# Mutating a minibinder against SO_3888

The target was the UPF0339 protein SO_3888 from Shewanella oneidensis.

Target sequence: MSGWYELSKSSNDQFKFVLKAGNGEVILTSELYTGKSGAMNGIESVQTNSPIEARYAKEVAKNDKPYFNLKAANHQIIGTSQMYSSTAARDNGIKSVMENGKTTTIKDLT

Starting binder sequence: MSEIEQYIREYVRLKNAYPFENLDDETQQARSRAETAIARYQMGEESDEDALEEIREKLEAYAARVQ

Predicted complex (target, then binder):
Amino acid sequence: MSGWYELSKSSNDQFKFVLKAGNGEVILTSELYTGKSGAMNGIESVQTNSPIEARYAKEVAKNDKPYFNLKAANHQIIGTSQMYSSTAARDNGIKSVMENGKTTTIKDLT
Amino acid sequence: MSEIEQYIREYVRLKNAYPFENLDDETQQARSRAETAIARYQMGEESDEDALEEIREKLEAYAARVQ
Repeated sequence: MSGWYELSKSSNDQFKFVLKAGNGEVILTSELYTGKSGAMNGIESVQTNSPIEARYAKEVAKNDKPYFNLKAANHQIIGTSQMYSSTAARDNGIKSVMENGKTTTIKDLT
Repeated sequence: MSEIEQYIREYVRLKNAYPFENLDDETQQARSRAETAIARYQMGEESDEDALEEIREKLEAYAARVQ
């Protein structure tokens, strides 16, 4: 089963989406949007940018756990990964977003 | 509304008021750090106390640059 996006409203009336892999794991979390149309444009940006390896910024959190951001061409962050236990796991997460990000399946939970 | 959620609402207001592409490089970086801190909170990977500390610090730095 391929991955999908889930569009939802956050607790303070803002919109967000996540990208899930086929096993249901959240592999990317969006920024917050004031409107649904902005969130839909964000999904399109992830679809466009996710196949491009150069758009992934590898990061290390304060607790030394690796993670990554996906960026648009202008360097704006369009999605953030979970924290991983190792750089190998983080690199597999990048591959998962690259494989699943082109999905056109969007579940609208709003 | 919790203190964290008040900061998040202000951040979203500021990013709508000050489009990313119109910011200088250092302000873009400050915004990106605030975005990352908020994303960490949204994923539930930190205690609320640690999340608040990080969000307050990063948002205040970003807000100071655009205001």

All structures and binding effects here were computed rather than measured, and may be mistaken.

## Design 1: E35→R/E54→Q

In the binder's second helix, E35 lay against target I77 and the similarly charged E31. In its third helix, E54 formed a salt bridge with target K62.

The variant was predicted to be weaker than the starting binder, which remained the running best. R35 hydrogen-bonded to target T80 and the backbone of T29 and S30, but Q54 only grazed K62, and binder K15 lost its salt bridge to target E31. The lost charge pairs may have outweighed the new bonds.

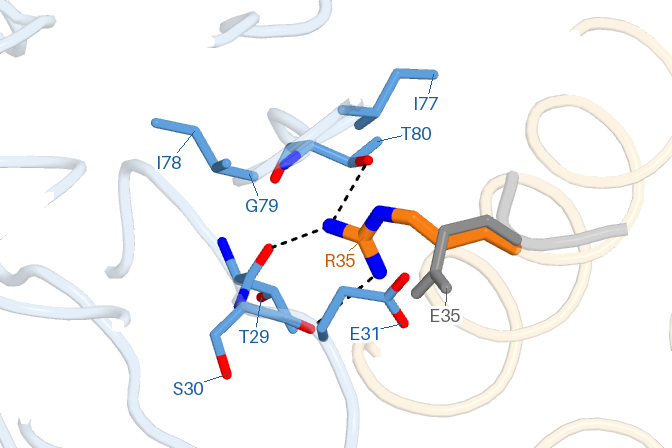
E35→R with target T29, S30, E31, I77 and T80, showing the old side chain in gray, the new in orange and the target in blue. Each close-up shows one of several predicted models, with close polar atoms joined by dashes; the discussion ignores those that don't recur across predictions.

## Design 2: T36→V/K58→R

Binder T36, in the second helix, rested on target Y67. Binder K58, in the third, sat near another positive charge, target K62.

Predicted binding was essentially unchanged. V36 kept the Y67 contact, while R58 made no lasting contact. Any relief from repulsion may have been offset by losses elsewhere, including binder E54's salt bridge.

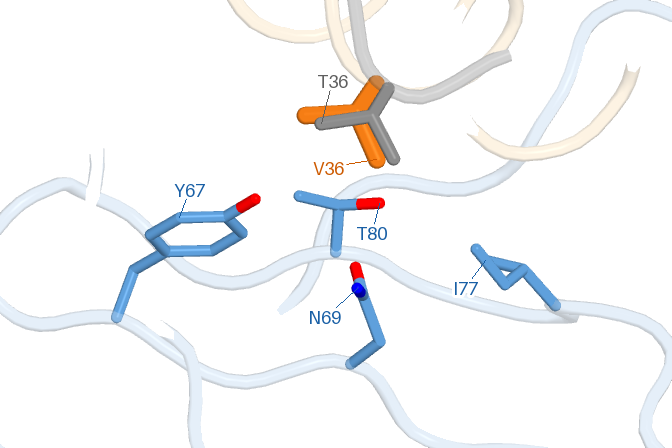
T36→V with target Y67, N69, I77 and T80.

## Design 3: T36→L/M43→Q

Both mutations fell in the binder's second helix, where T36 touched target Y67 and M43 nestled against target T29, S81 and Q82.

With these changes modelled, the running best remained the better binder. L36 touched target I77 instead of Y67, and Q43 traded methionine's packing for a hydrogen bond to the S81 backbone. Either loss of packing could have been responsible.

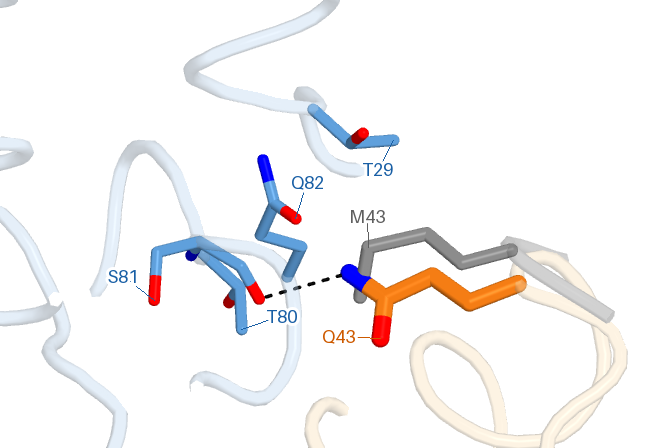
M43→Q with target T29, T80, S81 and Q82.

## Design 4: M43→H/E45→F

Binder M43 covered target T29, S81 and Q82. In the following loop, E45 lay against target Q82 and M83 and hydrogen-bonded to the M83 backbone.

The mutant was expected to bind far more loosely. It could not be placed reliably on the target, so its contacts offered no explanation. Rigid rings may have fitted poorly where flexible chains had been.

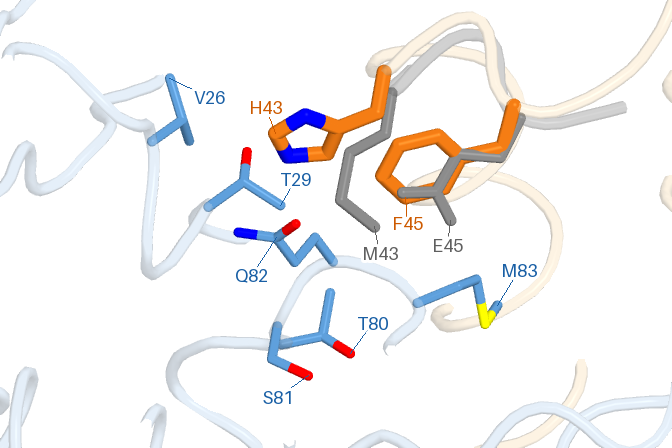
M43→H/E45→F with target V26, T29, T80, S81, Q82 and M83.

## Design 5: V12→Q/R40→W

V12, in the binder's first helix, sat against target Q14 and L32. R40, in its second, leaned on target Y67 and hydrogen-bonded to the S81 backbone.

This variant was computed to be much the weaker binder, and its position was uncertain. Glutamine may have spoiled a small nonpolar contact, or tryptophan may have been too bulky.

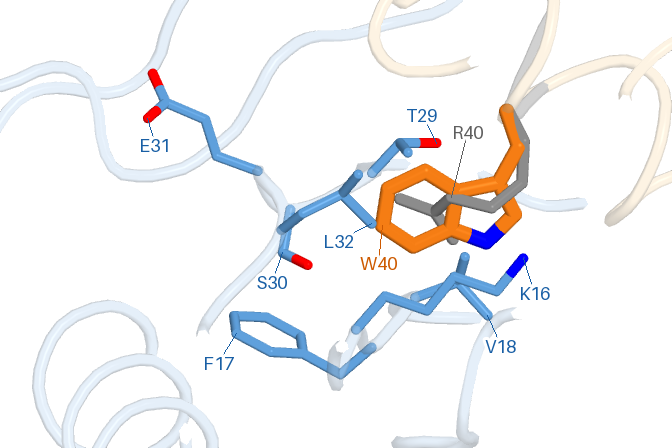
R40→W with target K16, F17, V18 and T29 through L32, the old binder superimposed on the new pose.

## Design 6: M43→N/E45→Y

These mutations replaced the binder side chains spanning target T29, S81, Q82 and M83 with a short amide and an aromatic ring.

Predicted binding fell, and no dependable arrangement of the complex emerged. Every design replacing M43 had fared worse, suggesting that its long nonpolar chain mattered, although it was never changed alone.

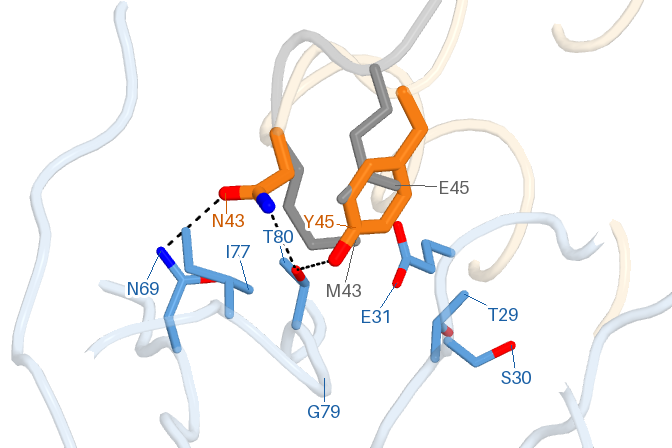
M43→N/E45→Y with target T29, S30, E31, N69, I77 and T80, the old binder overlaid on the new pose.

## Design 7: N16→D/F20→Y/E45→M

N16, in the binder's first helix, hydrogen-bonded to target T34. In the binder's loops, F20 rested on target N74, H75 and Q76, and E45 on target Q82 and M83.

The mutant was predicted to roughly match the running best and was not kept. D16 retained the T34 bond, Y20 added one to the H75 backbone, and M45 preserved the packing without the M83 backbone bond. The replacements seemed to do much the same jobs as the originals.

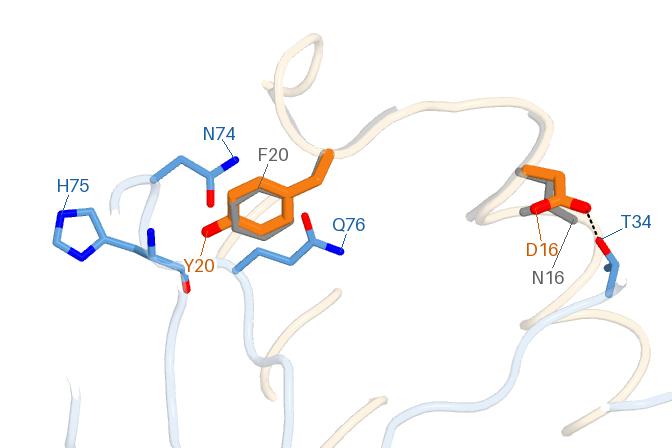
F20→Y/N16→D with target T34, N74, H75 and Q76.

## Design 8: R9→M/F20→N

R9, in the binder's first helix, only brushed target N12 and Q14, whereas binder F20 lay across the target's N74–Q76 loop.

After these mutations, the binder was expected to hold on far more weakly, and its placement was unclear. Since tyrosine had been tolerated at position 20, losing the aromatic ring was a plausible cause, though R9→M could have contributed.

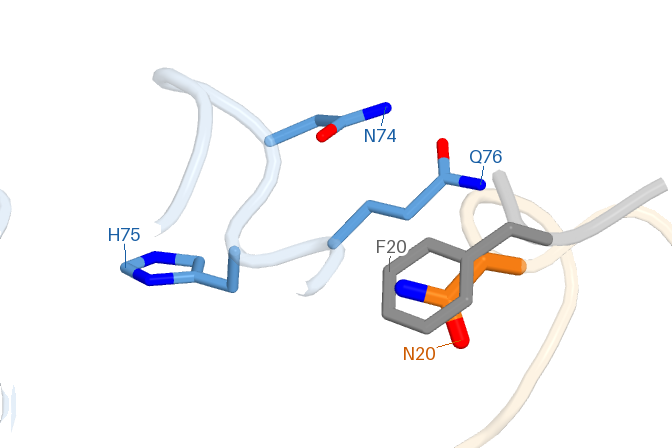
F20→N with target N74, H75 and Q76.

## Design 9: R9→N/V12→N/K15→V

Along the binder's first helix, R9 grazed target N12 and Q14, and V12 touched target Q14 and L32. Binder K15 formed a salt bridge with target E31 and hydrogen-bonded to the L32 backbone.

The resulting variant was predicted to be far weaker, with no trustworthy contacts to inspect. As in design 5, a polar amide had replaced V12, hinting that target L32 favored a nonpolar partner.

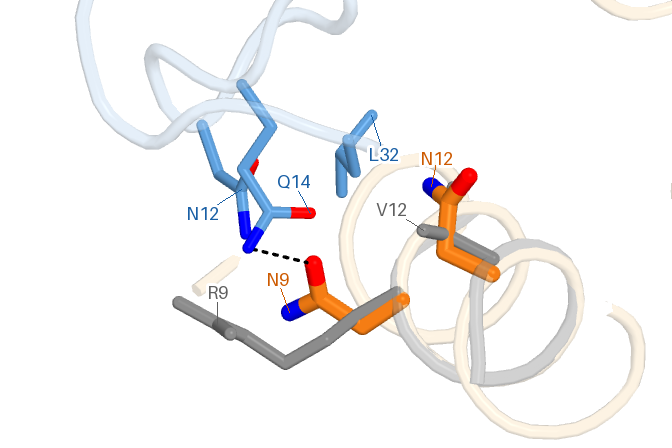
R9→N/V12→N with target N12, Q14 and L32, the old binder superimposed on the new pose.

## Design 10: E5→Y/T36→I

E5, early in the binder's first helix, scarcely reached target S11 and N12. Binder T36 sat on target Y67.

Computed binding was reduced, and the docking was too uncertain to show why. Isoleucine, like leucine earlier, may have been too large at position 36, but the tyrosine could equally have been responsible.

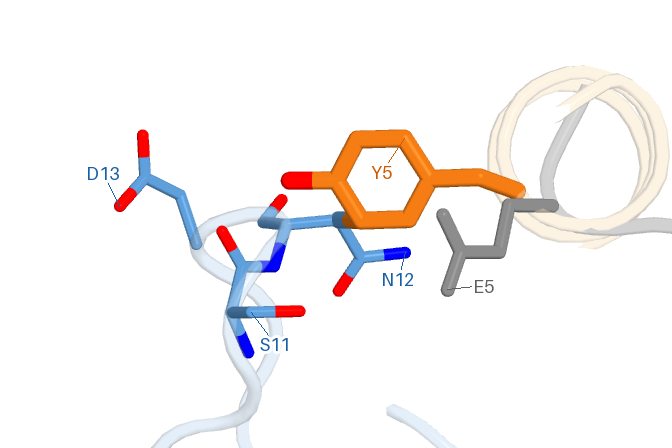
E5→Y with target S11, N12 and D13.

## Design 11: M1→R/E35→M/R40→F

M1, at the binder's tip, had no stable target contact. Binder E35 lay against target I77 and the negative E31, while binder R40 touched target Y67 and bonded to the S81 backbone.

This design was predicted to outperform the running best by a wide margin, and it took over that role. R1 made no lasting contact. M35 kept glutamate's packing without its charge, and F40 settled against target Y67, T80 and M83. Target E31 gained a hydrogen bond from binder Y11 and lost its salt bridge with binder K15.

Removing repulsion and covering a largely nonpolar patch with a moderately sized ring probably explained the gain, though neither change was tested alone.

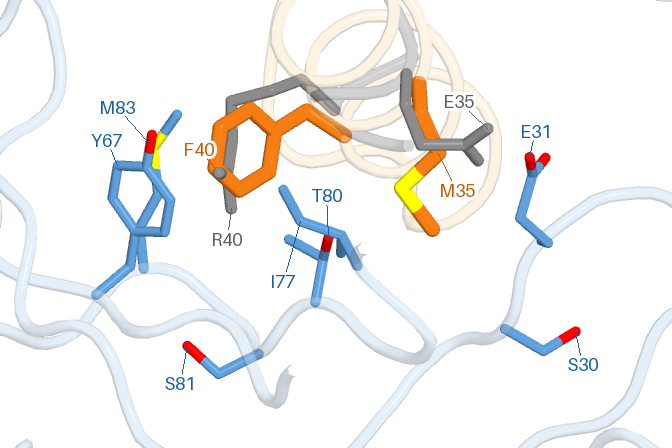
E35→M/R40→F with target S30, E31, Y67, I77, T80, S81 and M83.

## Design 12: R9→A/T36→S

In the new running best, binder R9 just reached target N12, while binder T36 touched target Y67 and hydrogen-bonded to N69.

The mutant was expected to bind about as before and was set aside. A9 still skimmed N12, and S36 bonded to target N69 and T80 but gave up packing on Y67. These and other gains and losses may have cancelled out.

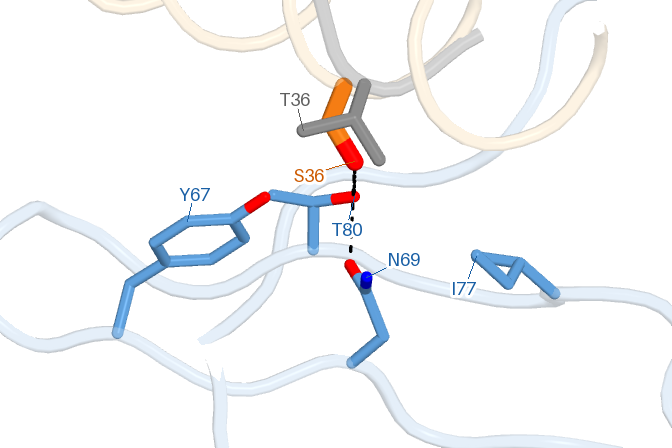
T36→S with target Y67, N69, I77 and T80.

## Design 13: T36→V/E45→M

Binder T36 contacted target Y67 and hydrogen-bonded to N69. Binder E45 lay along target Q82 and M83, bonding to the latter's backbone.

The variant was predicted to be the stronger binder and became the running best. V36 and M45 kept the packing while giving up those hydrogen bonds. Each mutation had appeared earlier, with other partners, in a design that made no headway. Nonpolar side chains may have been more useful with binder F40 sharing the target's Y67 and M83 surface.

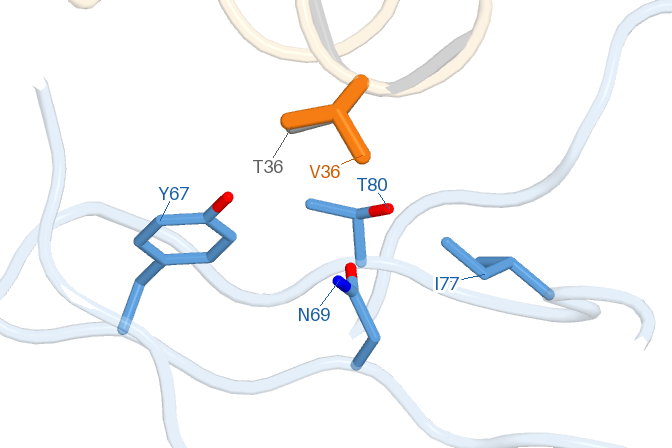
T36→V with target Y67, N69, I77 and T80.

## Design 14: K15→A/E46→V

Binder K15, now without its salt bridge, rested on target E31 and bonded to the L32 backbone. E46, in the loop after the binder's second helix, touched target M83.

Predicted binding improved slightly, and both mutations were kept. A15 had no persistent target contact and V46 only grazed M83, so the contacts did not explain the gain.

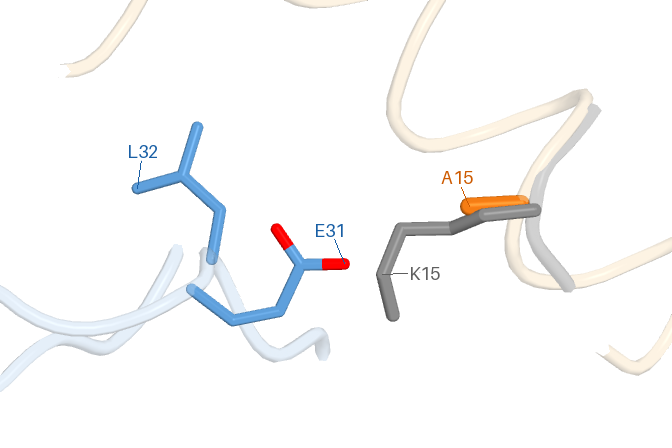
K15→A with target E31 and L32.

## What this target wants from a binder

Design 14 was the best overall, predicted to bind far better than the start, with a confidently modelled interface. It carried M1→R/K15→A/E35→M/T36→V/R40→F/E45→M/E46→V.

Final binder sequence: RSEIEQYIREYVRLANAYPFENLDDETQQARSRAMVAIAFYQMGMVSDEDALEEIREKLEAYAARVQ

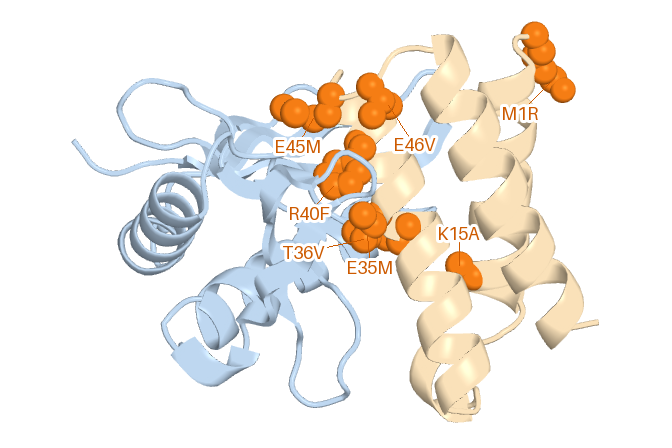
The final complex, with the target in pale blue, the binder in pale orange and the mutated side chains as orange spheres.

The predictions favored a nonpolar face along the binder's second helix and following loop. This meant methionine at 35 against target E31 and I77, valine at 36 and phenylalanine at 40 against Y67 and T80, and methionines at 43 and 45 along S81 through M83. Elsewhere, they favored valine at binder position 12 beside target L32 and an aromatic ring at 20 on the target's N74–Q76 loop.

Polar contacts completed the modelled interface: binder Y11 and R31 engaged target E31, binder E5 and R9 bonded to target N12, and binder E54 paired with target K62. Binder K15 appeared dispensable in the final setting.

The predictions argued against a charge at binder position 35, polar amides at 12 or 20, leucine or isoleucine at 36, tryptophan at 40, aromatic rings at 45, and replacing M43. Because every design combined mutations, each of these preferences remained an inference.